# VH and VL changes against a HicB family antitoxin, step by step

The target is a type II toxin-antitoxin system HicB family antitoxin from the Terrabacteria group.

Target sequence: MNDVRYAMLIQWSDEDQAYIVRLPDWERADRVLGPVTHGDTYEEALQHGLEALDALIASARKHQETLPEPQVFATA

Starting design, an antibody Fv with VH and VL numbered sequentially along each chain: VH: QVQLQESGPGLVKPSETLSLTCAVSGYKYLSLYDWGWIRQPPGKGLEWIGSISYSGTTYYNPSLKSRVTISVDTSKNQFSLKLSSVTAADTAVYYCAGLSSFLGAFDNWGQGTLVTVSS VL: QSVLTQPPSVSAAPGQKVTISCSGSSSNIGNYAVSWYQQLPGTAPKLLIYDVDERPSGIPDRFSGSKSGTSATLGITGLQTGDEADYYCGTFDSNRRYVFGGGTKLEIK

Folding the sequences together gives this model.
Amino acid sequence: MNDVRYAMLIQWSDEDQAYIVRLPDWERADRVLGPVTHGDTYEEALQHGLEALDALIASARKHQETLPEPQVFATA
Amino acid sequence: QVQLQESGPGLVKPSETLSLTCAVSGYKYLSLYDWGWIRQPPGKGLEWIGSISYSGTTYYNPSLKSRVTISVDTSKNQFSLKLSSVTAADTAVYYCAGLSSFLGAFDNWGQGTLVTVSS
Amino acid sequence: QSVLTQPPSVSAAPGQKVTISCSGSSSNIGNYAVSWYQQLPGTAPKLLIYDVDERPSGIPDRFSGSKSGTSATLGITGLQTGDEADYYCGTFDSNRRYVFGGGTKLEIK
């Protein structure tokens, strides 16, 4: 079963004039190099980020690659 | 619509520094890309030299790391390569290319520029 | 070794099919996206396949890719004389470094 508990970071970029989406768990695992998608609104950026994440998971499973370990919100 | 174009001297003397610039145009979302330098000695295969993220983080081929500097000037949409202490073994066609962060691949390449190291 | 191994050359007649292999390791092909690049004579390389088996816009579906374990394969069907080129596989390794294969020359006879 997919445990889709990956983090997503959405930040405005003045240079690109868009919200830029990063997937920190996938970056830490060197499975993406940096920002993966964008959106004109928070809602669009979130939707595009979820699509990118679904594609990455599907590709990793299709090609029998290791999924990155999600770093969830920690408690002491 | 995307274009990358290499520029710089085509002839460099041994022991000097090879210096190239890549001008980039037509990209809509620059934050989604890293920028790479790849070289190809005449009649030989491709060798990745290094890459730089839009934020300035660099990754270098270990075999070249002590001699390589890659930098980016985001205000001009340009990135550069400096390779110090060159020898005849550094004679090659040098390509710049856009490295898509999501695809993990060099999706657009410059035309390449031949640099000859000779006295 | 992190070097990707390809056959130096392959050949076939027009209309036929070829495959080009790319052998690596678990530190590269085994866990990272594999791309293929076509270099026509006298030109820059062009992205042909990314993420093992995906085609960029404009690449016809007679070009295909696959991966099994630590090996990747480029398949080309319906060979045309314009396919005569050098083909390179490429991938990242576990240290965020890019590695190209040695290249394969496709001859159309």
């Amino acid at each position: 079963m997919n445990d889709v508990r990956y983090a997503m970071l959405i930040q405005w970029s003045d240079e690109d004039q868009a919200y830029i989406v990063r997937l920190p768990d996938w970056e830490r695992a060197d499975r993406v190099l940096g920002p993966v998608t964008h959106g004109d609104t928070y809602e669009e950026a979130l939707q595009h980020g979820l699509e990118a994440l679904d594609a990455l998971i599907a590709s990793a499973r299709k090609h029998q690659e290791t999924l990155p370990e999600p770093q969830v919100f920690a408690t002491a | 619509q995307v274009q990358l174009q290499e520029s710089g001297p085509g002839l460099v003397k041994p022991s000097e520094t090879l210096s190239l610039t890549c001008a980039v145009s037509g990209y809509k979302y620059l934050s989604l890309y890293d920028w790479g330098w790849i070289r190809q000695p005449p009649g030989k295969g491709l060798e990745w030299i290094g890459s730089i993220s839009y934020s300035g983080t660099t990754y270098y081929n270990p075999s070249l790391k002590s001699r390589v500097t890659i930098s980016v000037d985001t205000s001009k949409n340009q990135f550069s390569l400096k390779l110090s202490s060159v020898t005849a073994a550094d004679t090659a066609v040098y390509y710049c290319a856009g490295l898509s962060s999501f695809l993990g691949a060099f999706d657009n390449w410059g035309q390449g520029t031949l640099v000859t190291v000779s006295s | 070794q992190s070097v990707l191994t390809q056959p130096p050359s392959v050949s076939a007649a027009p209309g036929q099919k070829v495959t080009i292999s790319c052998s690596g390791s678990s530190s590269n092909i085994g866990n990272y996206a594999v791309s293929w690049y076509q270099q026509l004579p006298g030109t820059a390389p062009k992205l042909l396949i990314y993420d093992v088996d995906e085609r960029p816009s404009g690449i016809p579906d007679r070009f295909s890719g696959s991966k099994s374990g630590t090996s990747a394969t480029l398949g080309i069907t319906g060979l045309q004389t314009g396919d005569e080129a050098d083909y390179y596989c490429g991938t990242f390794d576990s240290n965020r470094r890019y590695v190209f294969g040695g290249g394969t020359k496709l001859e159309i006879k």

Every structure and every binding outcome described here was computed; none was measured.

## Step 1: VH D34W

The starting design served as the first parent. Its Asp34, in CDR-H1 of VH, made only marginal contact with the target's Leu33. The change replaced this small, charged side chain with a large aromatic one.

Predicted affinity increased, and D34W was carried forward. Trp34 lay against target Leu33, and its side chain hydrogen-bonded to that residue's backbone. Elsewhere, VL Arg96 gained a salt bridge with target Asp30. The likely reason is that Trp offers a broad nonpolar surface to a leucine while keeping one polar group for a hydrogen bond, whereas Asp had little to offer Leu33.

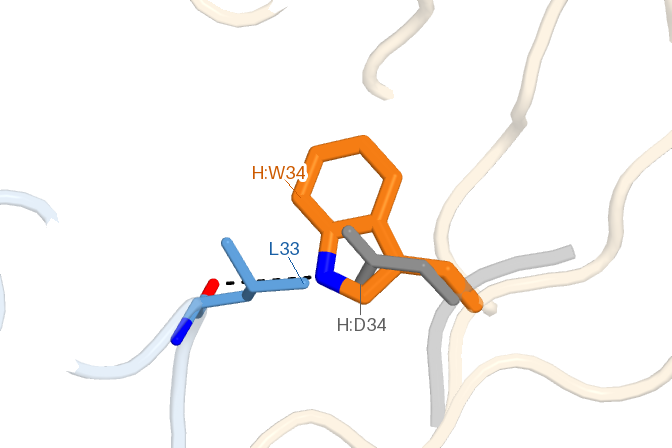
VH D34W beside target Leu33, with the old side chain in gray, the new one in orange and the target residue in blue. The close-ups each come from a single predicted structure, whose polar contacts are dashed; the text goes by what most predictions agree on, which may be fewer bonds.

## Step 2: VH S31Q with VL D53Q

Two changes were made together, one in each chain. VH Ser31, in CDR-H1, hydrogen-bonded to target Asp16 through both its backbone and its side chain, and also touched Ile20. VL Asp53, in CDR-L2, formed a salt bridge with target Lys62 and a hydrogen bond with His63.

The pair was predicted to weaken binding, so the parent was kept. Gln31 held the backbone hydrogen bond and sat against Asp16 and Ile20, but the side-chain hydrogen bond was gone. Gln53 still hydrogen-bonded to His63 but could not form a salt bridge with Lys62, because Gln carries no charge. That loss may explain part of the drop, though the two changes were not separated.

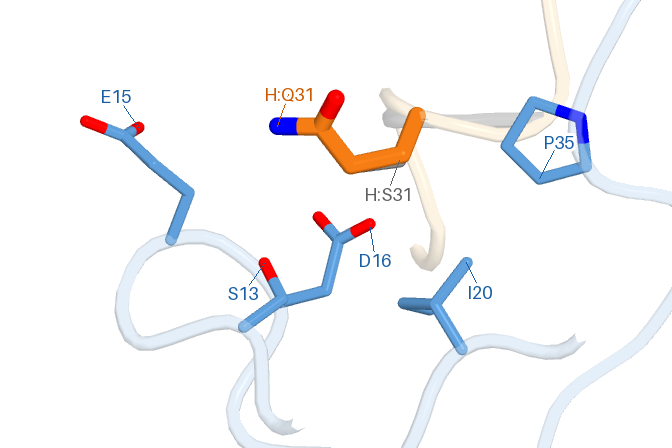
VH S31Q near target residues Ser13, Glu15, Asp16, Ile20 and Pro35.

## Step 3: VH L32I

Leu32 sits in the middle of CDR-H1, where it touched target Pro35 and Thr37. Ile has the same atoms in a different arrangement, branching closer to the backbone.

The change was predicted to be very harmful, and it was dropped. Ile32 kept Pro35 but lost Thr37. The disturbance also spread: VH Trp34 lost its hydrogen bond to the Leu33 backbone, and VH Ser101 lost both its backbone pairing and its packing with Leu33. Since size and polarity barely changed, side-chain shape is the likeliest cause.

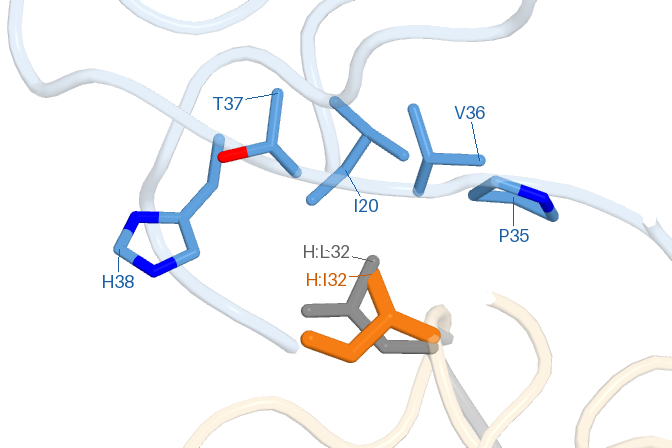
VH L32I near target residues Ile20, Pro35, Val36, Thr37 and His38.

## Step 4: VH L30M/G104L

Leu30, in CDR-H1, contributed a backbone hydrogen bond to target Asp16. Gly104, in CDR-H3, has no side chain and only grazed target Leu33.

Together the changes were predicted to strengthen binding, and both entered the parent. Met30 made the same backbone hydrogen bond as Leu30. Leu104 made new contacts with target Arg31, Val32 and Leu33. A nonpolar side chain suits Val32 and Leu33, so the added contact at 104 is a reasonable explanation, but no step tested either change alone.

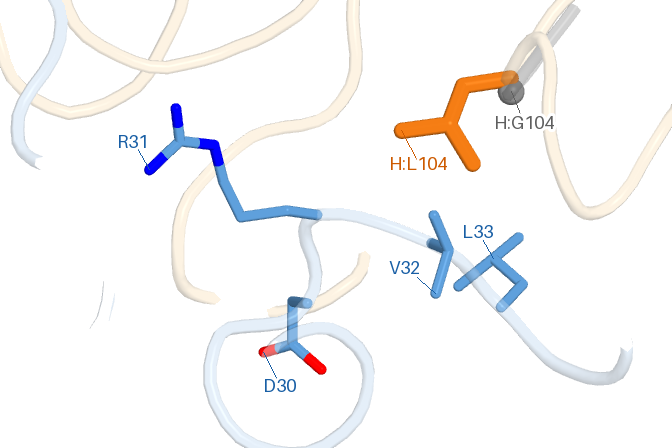
VH G104L near target residues Asp30, Arg31, Val32 and Leu33.

## Step 5: VH S101R

Ser101, in CDR-H3, paired backbone to backbone with target Leu33 and rested against Leu33 and Gly34. The change put a long, positively charged side chain in place of a very small one.

Predicted affinity decreased sharply, and the parent stood. The model could not place Arg101 with confidence, so there are no reliable new contacts to interpret. The size of Arg, its charge, or both may have been poorly suited to a spot that had held a small residue.

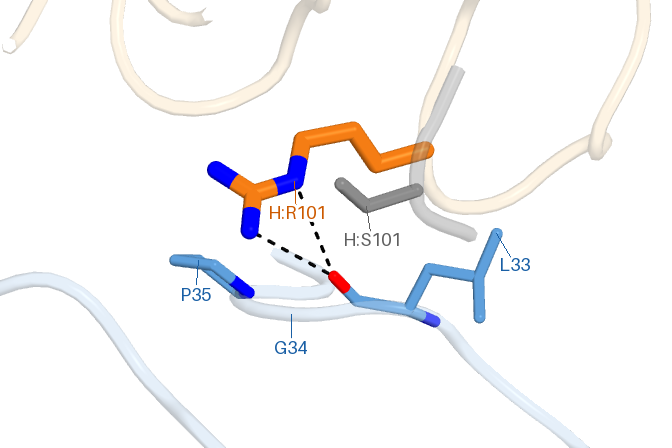
VH S101R near target residues Leu33, Gly34 and Pro35.

## Step 6: VH L32M/S101K

Both positions were now altered at once. In the parent, Leu32 touched target Pro35 and Thr37, while Ser101 paired with the Leu33 backbone and contacted Leu33 and Gly34.

This combination was expected to reduce affinity by a large margin and was not kept. Locally, little seemed wrong: Met32 reached Pro35, Val36 and Thr37, and Lys101 retained all of the serine's contacts. Around them, however, Trp34 lost its hydrogen bond to the Leu33 backbone and VH Leu99 lost its packing on Leu33, while VL Arg96 gained contact with Leu33. The larger side chains may have disturbed their neighbors, but which one mattered more is unknown.

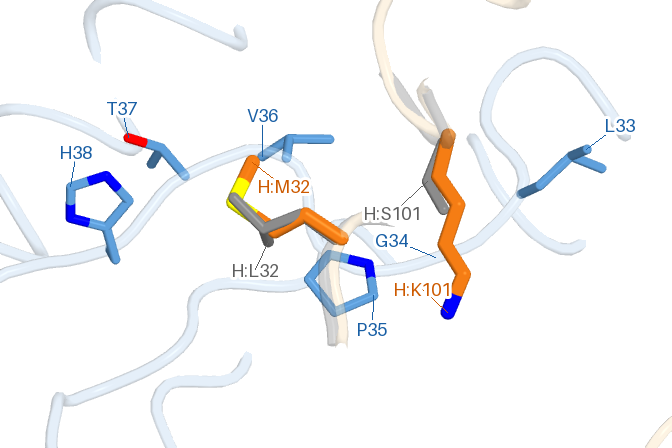
VH L32M and S101K near target residues Leu33, Gly34, Pro35, Val36, Thr37 and His38.

## Step 7: VH L32F/S101L with VL D51S

The same two VH positions took bulky nonpolar residues, and a third change fell in CDR-L2. The parent's VH contacts there were those described in step 6; VL Asp51 hydrogen-bonded to target Ser59.

The trio was predicted to diminish binding greatly, leaving the parent as it was. Phe32 spread over Ile20, Pro35, Val36, Thr37 and His38, and Leu101 kept the serine's contacts. Ser51 made only glancing contact with Ser59 and His63. Several hydrogen bonds disappeared: Asp51 to Ser59, the Ser31 backbone to Asp16, and Trp34 to the Leu33 backbone. VH Tyr29 also left Ala18, though VH Phe102 gained Val32 and VL Arg96 gained Leu33. Extra nonpolar contact apparently did not make up for these losses, and the three effects cannot be told apart.

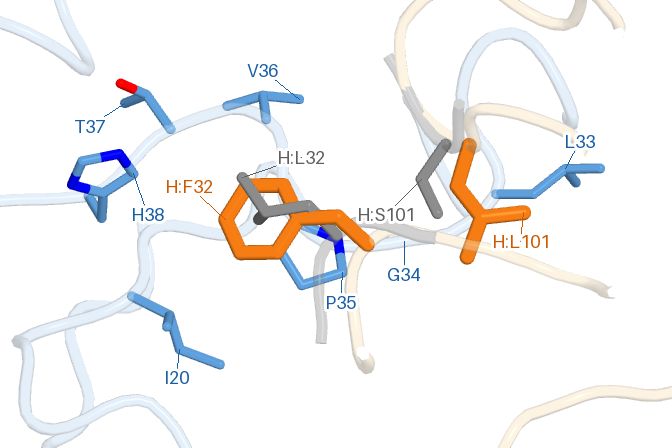
VH L32F and S101L near target residues Ile20, Leu33, Gly34, Pro35, Val36, Thr37 and His38.

## Step 8: VL V52T

Val52, in CDR-L2, lay against target His63. Thr is nearly the same size but swaps a methyl group for a hydroxyl.

The change was predicted to be harmless, with binding about the same, and was not carried forward. Thr52 still rested on His63, and VH Leu32 picked up a contact with Val36. The similar size of the two side chains probably accounts for the small effect.

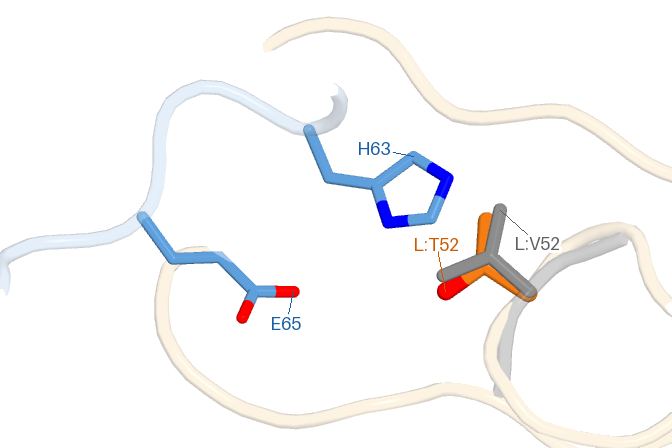
VL V52T near target residues His63 and Glu65.

## Step 9: VH S31W/L32S with VL F92W

Here a large aromatic residue arrived at 31 while the neighboring leucine shrank to serine. Ser31 had hydrogen-bonded to target Asp16 through backbone and side chain, and Leu32 had touched Pro35 and Thr37. In CDR-L3, VL Phe92 had packed against Leu33.

Predicted affinity was essentially unchanged, and the parent was retained. Trp31 kept a side-chain hydrogen bond to Asp16 and covered Ile20, Pro35, Thr37 and His38, while Ser32 had no steady contact. VL Trp92 touched Asp30 as well as Leu33. Tyr29 lost Ala18, the Met30 backbone lost Asp16, and VH Tyr54 lost its hydrogen bond to Glu15; Phe102 gained Val32. Trp31 may have replaced some of the nonpolar contact given up at 32, but the net result blends three changes.

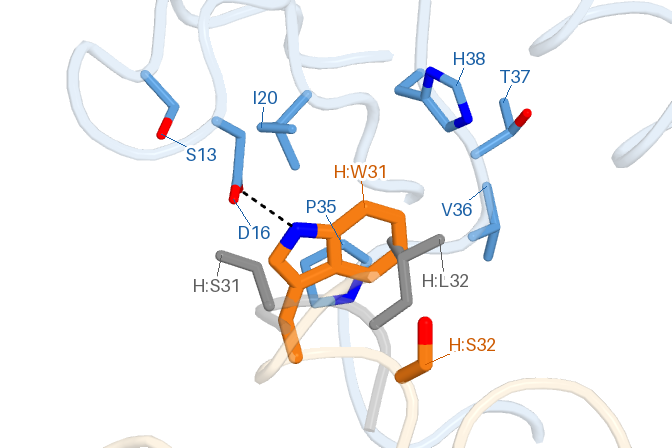
VH S31W and L32S near target residues Ser13, Asp16, Ile20, Pro35, Val36, Thr37 and His38.

## Step 10: VH F102L

Phe102, in CDR-H3, packed against target Val36, Ala52 and Leu56. The change kept the side chain nonpolar but made it smaller and removed the aromatic ring.

Binding was predicted to stay about level, and the parent did not change. Leu102 held on to Val36 and Leu56 but lost Ala52, while Leu32 gained Val36. A nonpolar side chain seems to be enough among these nonpolar neighbors, ring or no ring.

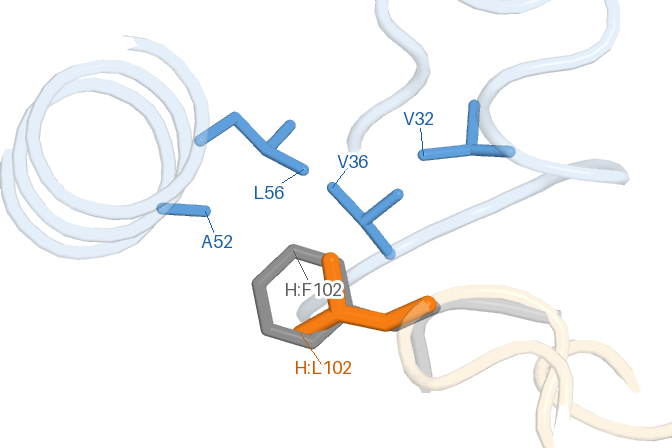
VH F102L near target residues Val32, Val36, Ala52 and Leu56.

## Step 11: VH S31N/L32I

Ser31 again contributed its two hydrogen bonds to target Asp16, and Leu32 its contacts with Pro35 and Thr37. Asn31 brought a larger polar side chain, and Ile32 the branched shape seen in step 3.

The pair was expected to reduce affinity, and neither change was kept. Asn31 hydrogen-bonded to both Glu15 and Asp16 and kept its backbone bond to Asp16, but Tyr54 lost its own bond to Glu15. Ile32 touched only Pro35. The poorer contact at 32 fits the decline, although the share due to Asn31 is unknown.

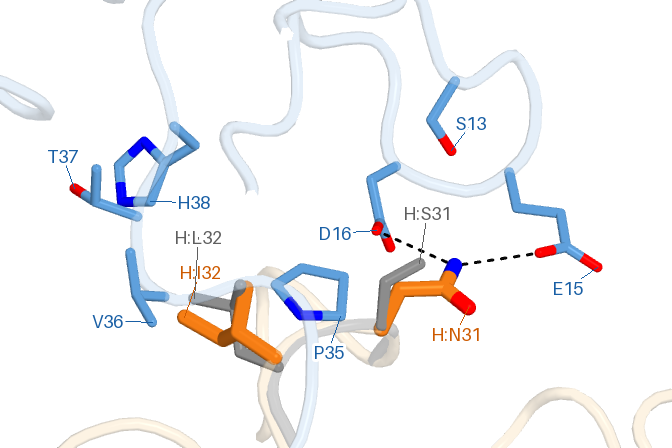
VH S31N and L32I near target residues Ser13, Glu15, Asp16, Pro35, Val36, Thr37 and His38.

## Step 12: VH W34F

Trp34, present since step 1, packed on target Leu33 and hydrogen-bonded to its backbone. Phe is also aromatic but has no group that can make such a bond.

This single change was predicted to weaken binding, so Trp34 remained. Phe34 still lay against Leu33, but the hydrogen bond was gone. Losing that bond, along with some aromatic surface, is the likely reason.

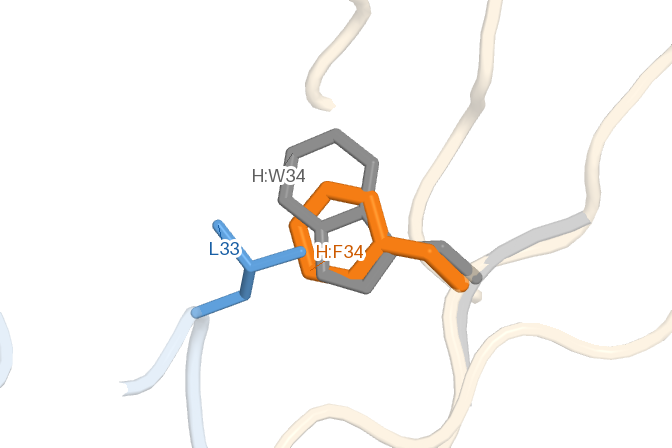
VH W34F beside target Leu33.

## Step 13: VH Y54H/Y59L with VL V52F

Three changes were combined. Tyr54, in CDR-H2, hydrogen-bonded to target Glu15 and packed on it. Tyr59, also in CDR-H2, had no steady contact with the target. VL Val52 lay against His63.

The combination was predicted to boost binding, and all three changes joined the parent. His54 kept the hydrogen bond to Glu15 without the packing, Leu59 still touched nothing steadily, and Phe52 rested on His63. Meanwhile the Ser31 backbone lost Asp16, Leu99 lost Leu33, and VL Asn31 lost a hydrogen bond to the backbone of Thr66. The contact changes therefore do not explain the gain. An aromatic ring against His63 may have helped, but nothing isolates it.

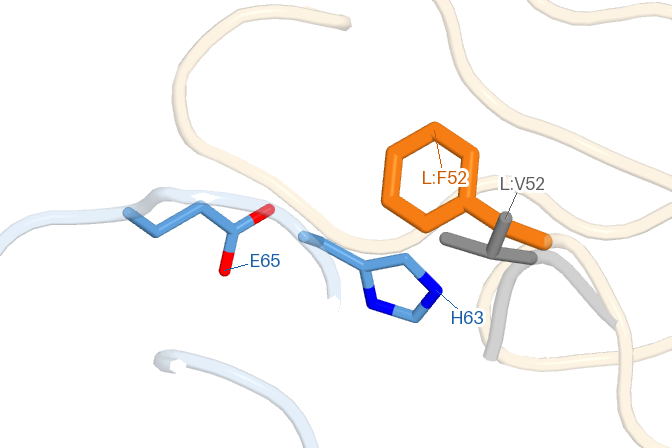
VL V52F near target residues His63 and Glu65.

## Step 14: VH S101A with VL Y32H

Ser101 still paired with the Leu33 backbone and touched Leu33 and Gly34. VL Tyr32, in CDR-L1, packed on target Asp30.

Together the changes were predicted to be neutral, and the parent was left alone. Ala101 preserved every contact of the serine, while His32 merely brushed Asp30 and Glu65. The Ser31 backbone regained its hydrogen bond to Asp16. Ala is small like Ser, which probably explains why it was tolerated; the serine hydroxyl appears dispensable.

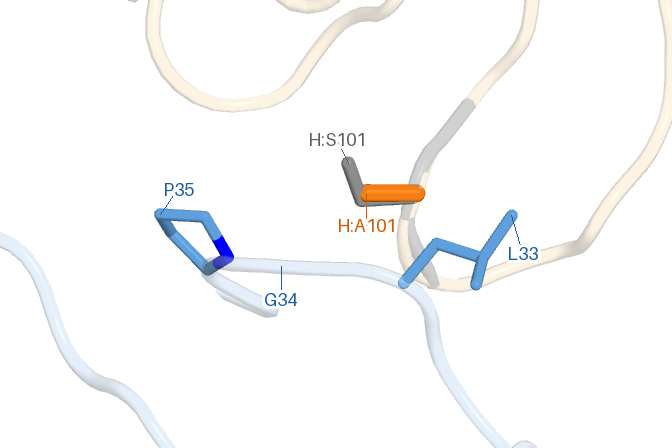
VH S101A near target residues Leu33, Gly34 and Pro35.

## Step 15: VH Y29H/S101P/F102Y

Tyr29, in CDR-H1, packed on target Asp16, Ala18 and His38. Ser101 and Phe102 kept the contacts already described: Leu33 and Gly34 for the first, Val36, Ala52 and Leu56 for the second.

The three changes were predicted to be severely harmful and were rejected. His29 hydrogen-bonded to Asp16 and His38 but no longer reached Ala18. Pro101 and Tyr102 kept their predecessors' contacts, yet the Met30 backbone lost Asp16 and Leu32 lost Thr37. These modest shifts do not fully account for so large a drop. One possible cost is the hydroxyl that Tyr102 brings to nonpolar surroundings.

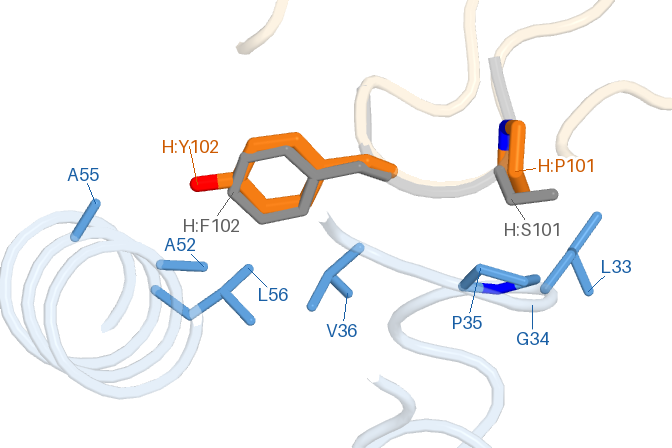
VH S101P and F102Y near target residues Leu33, Gly34, Pro35, Val36, Ala52, Ala55 and Leu56.

## Step 16: VL G30A

Gly30, in CDR-L1, only skimmed target Glu65. Ala adds a single methyl group.

No real difference in binding was predicted, and the change was not adopted. Ala30 skimmed Glu65 just as Gly30 had, which fits so small an addition at a position with so little contact.

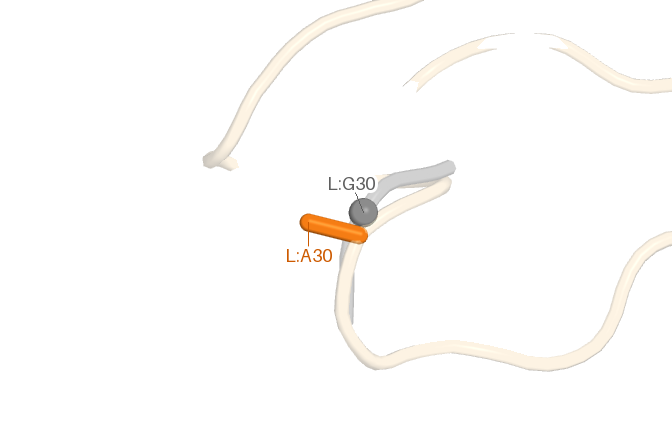
VL G30A, with no target residue close enough to be drawn.

## The best design

The best design was the parent set in step 13. It carries D34W, L30M, G104L, Y54H and Y59L in VH and V52F in VL, and its predicted affinity is far higher than that of the starting design.

Final design: VH: QVQLQESGPGLVKPSETLSLTCAVSGYKYMSLYWWGWIRQPPGKGLEWIGSISHSGTTLYNPSLKSRVTISVDTSKNQFSLKLSSVTAADTAVYYCAGLSSFLLAFDNWGQGTLVTVSS VL: QSVLTQPPSVSAAPGQKVTISCSGSSSNIGNYAVSWYQQLPGTAPKLLIYDFDERPSGIPDRFSGSKSGTSATLGITGLQTGDEADYYCGTFDSNRRYVFGGGTKLEIK

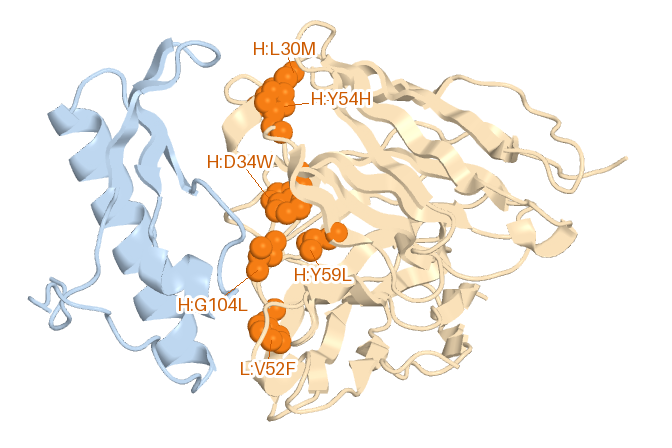
The whole final complex, with the target in pale blue, the binder in pale orange and the side chains that differ from the start as orange spheres.

## What this target wants from a binder

The predictions favor a nonpolar, closely fitted center around target Leu33. VH 34 is the clearest case: Trp was preferred to both Asp and Phe, which points to an aromatic side chain that can also hydrogen-bond. Leu at VH 104 probably adds useful nonpolar contact, though it was tested only alongside L30M.

VH 32 favors Leu. Ile alone was strongly disfavored, and Met and Phe appeared only in combinations that did badly. Ser was tolerated only when Trp arrived at 31. VH 101 favors a small residue: Ser and Ala kept binding level, Arg alone was very costly, and Lys, Leu and Pro all fell in poor combinations. VH 102 needs a nonpolar side chain facing Val36 and Leu56, and either Phe or Leu serves.

Around this center, polar and charged partners matter. VH 31 and the backbone at VH 30 can hydrogen-bond to Asp16, and His at VH 54 can do so with Glu15. On VL, Asp53 pairs with Lys62, Lys67 with Glu65 and Arg96 with Asp30; keeping these charges is sensible, though no step tested one alone. VL 52 accepts Val or Thr against His63, and perhaps gains from Phe.

What to avoid is bulk or charge at VH 101, a branched Ile at VH 32, and the assumption that more contacts mean tighter predicted binding.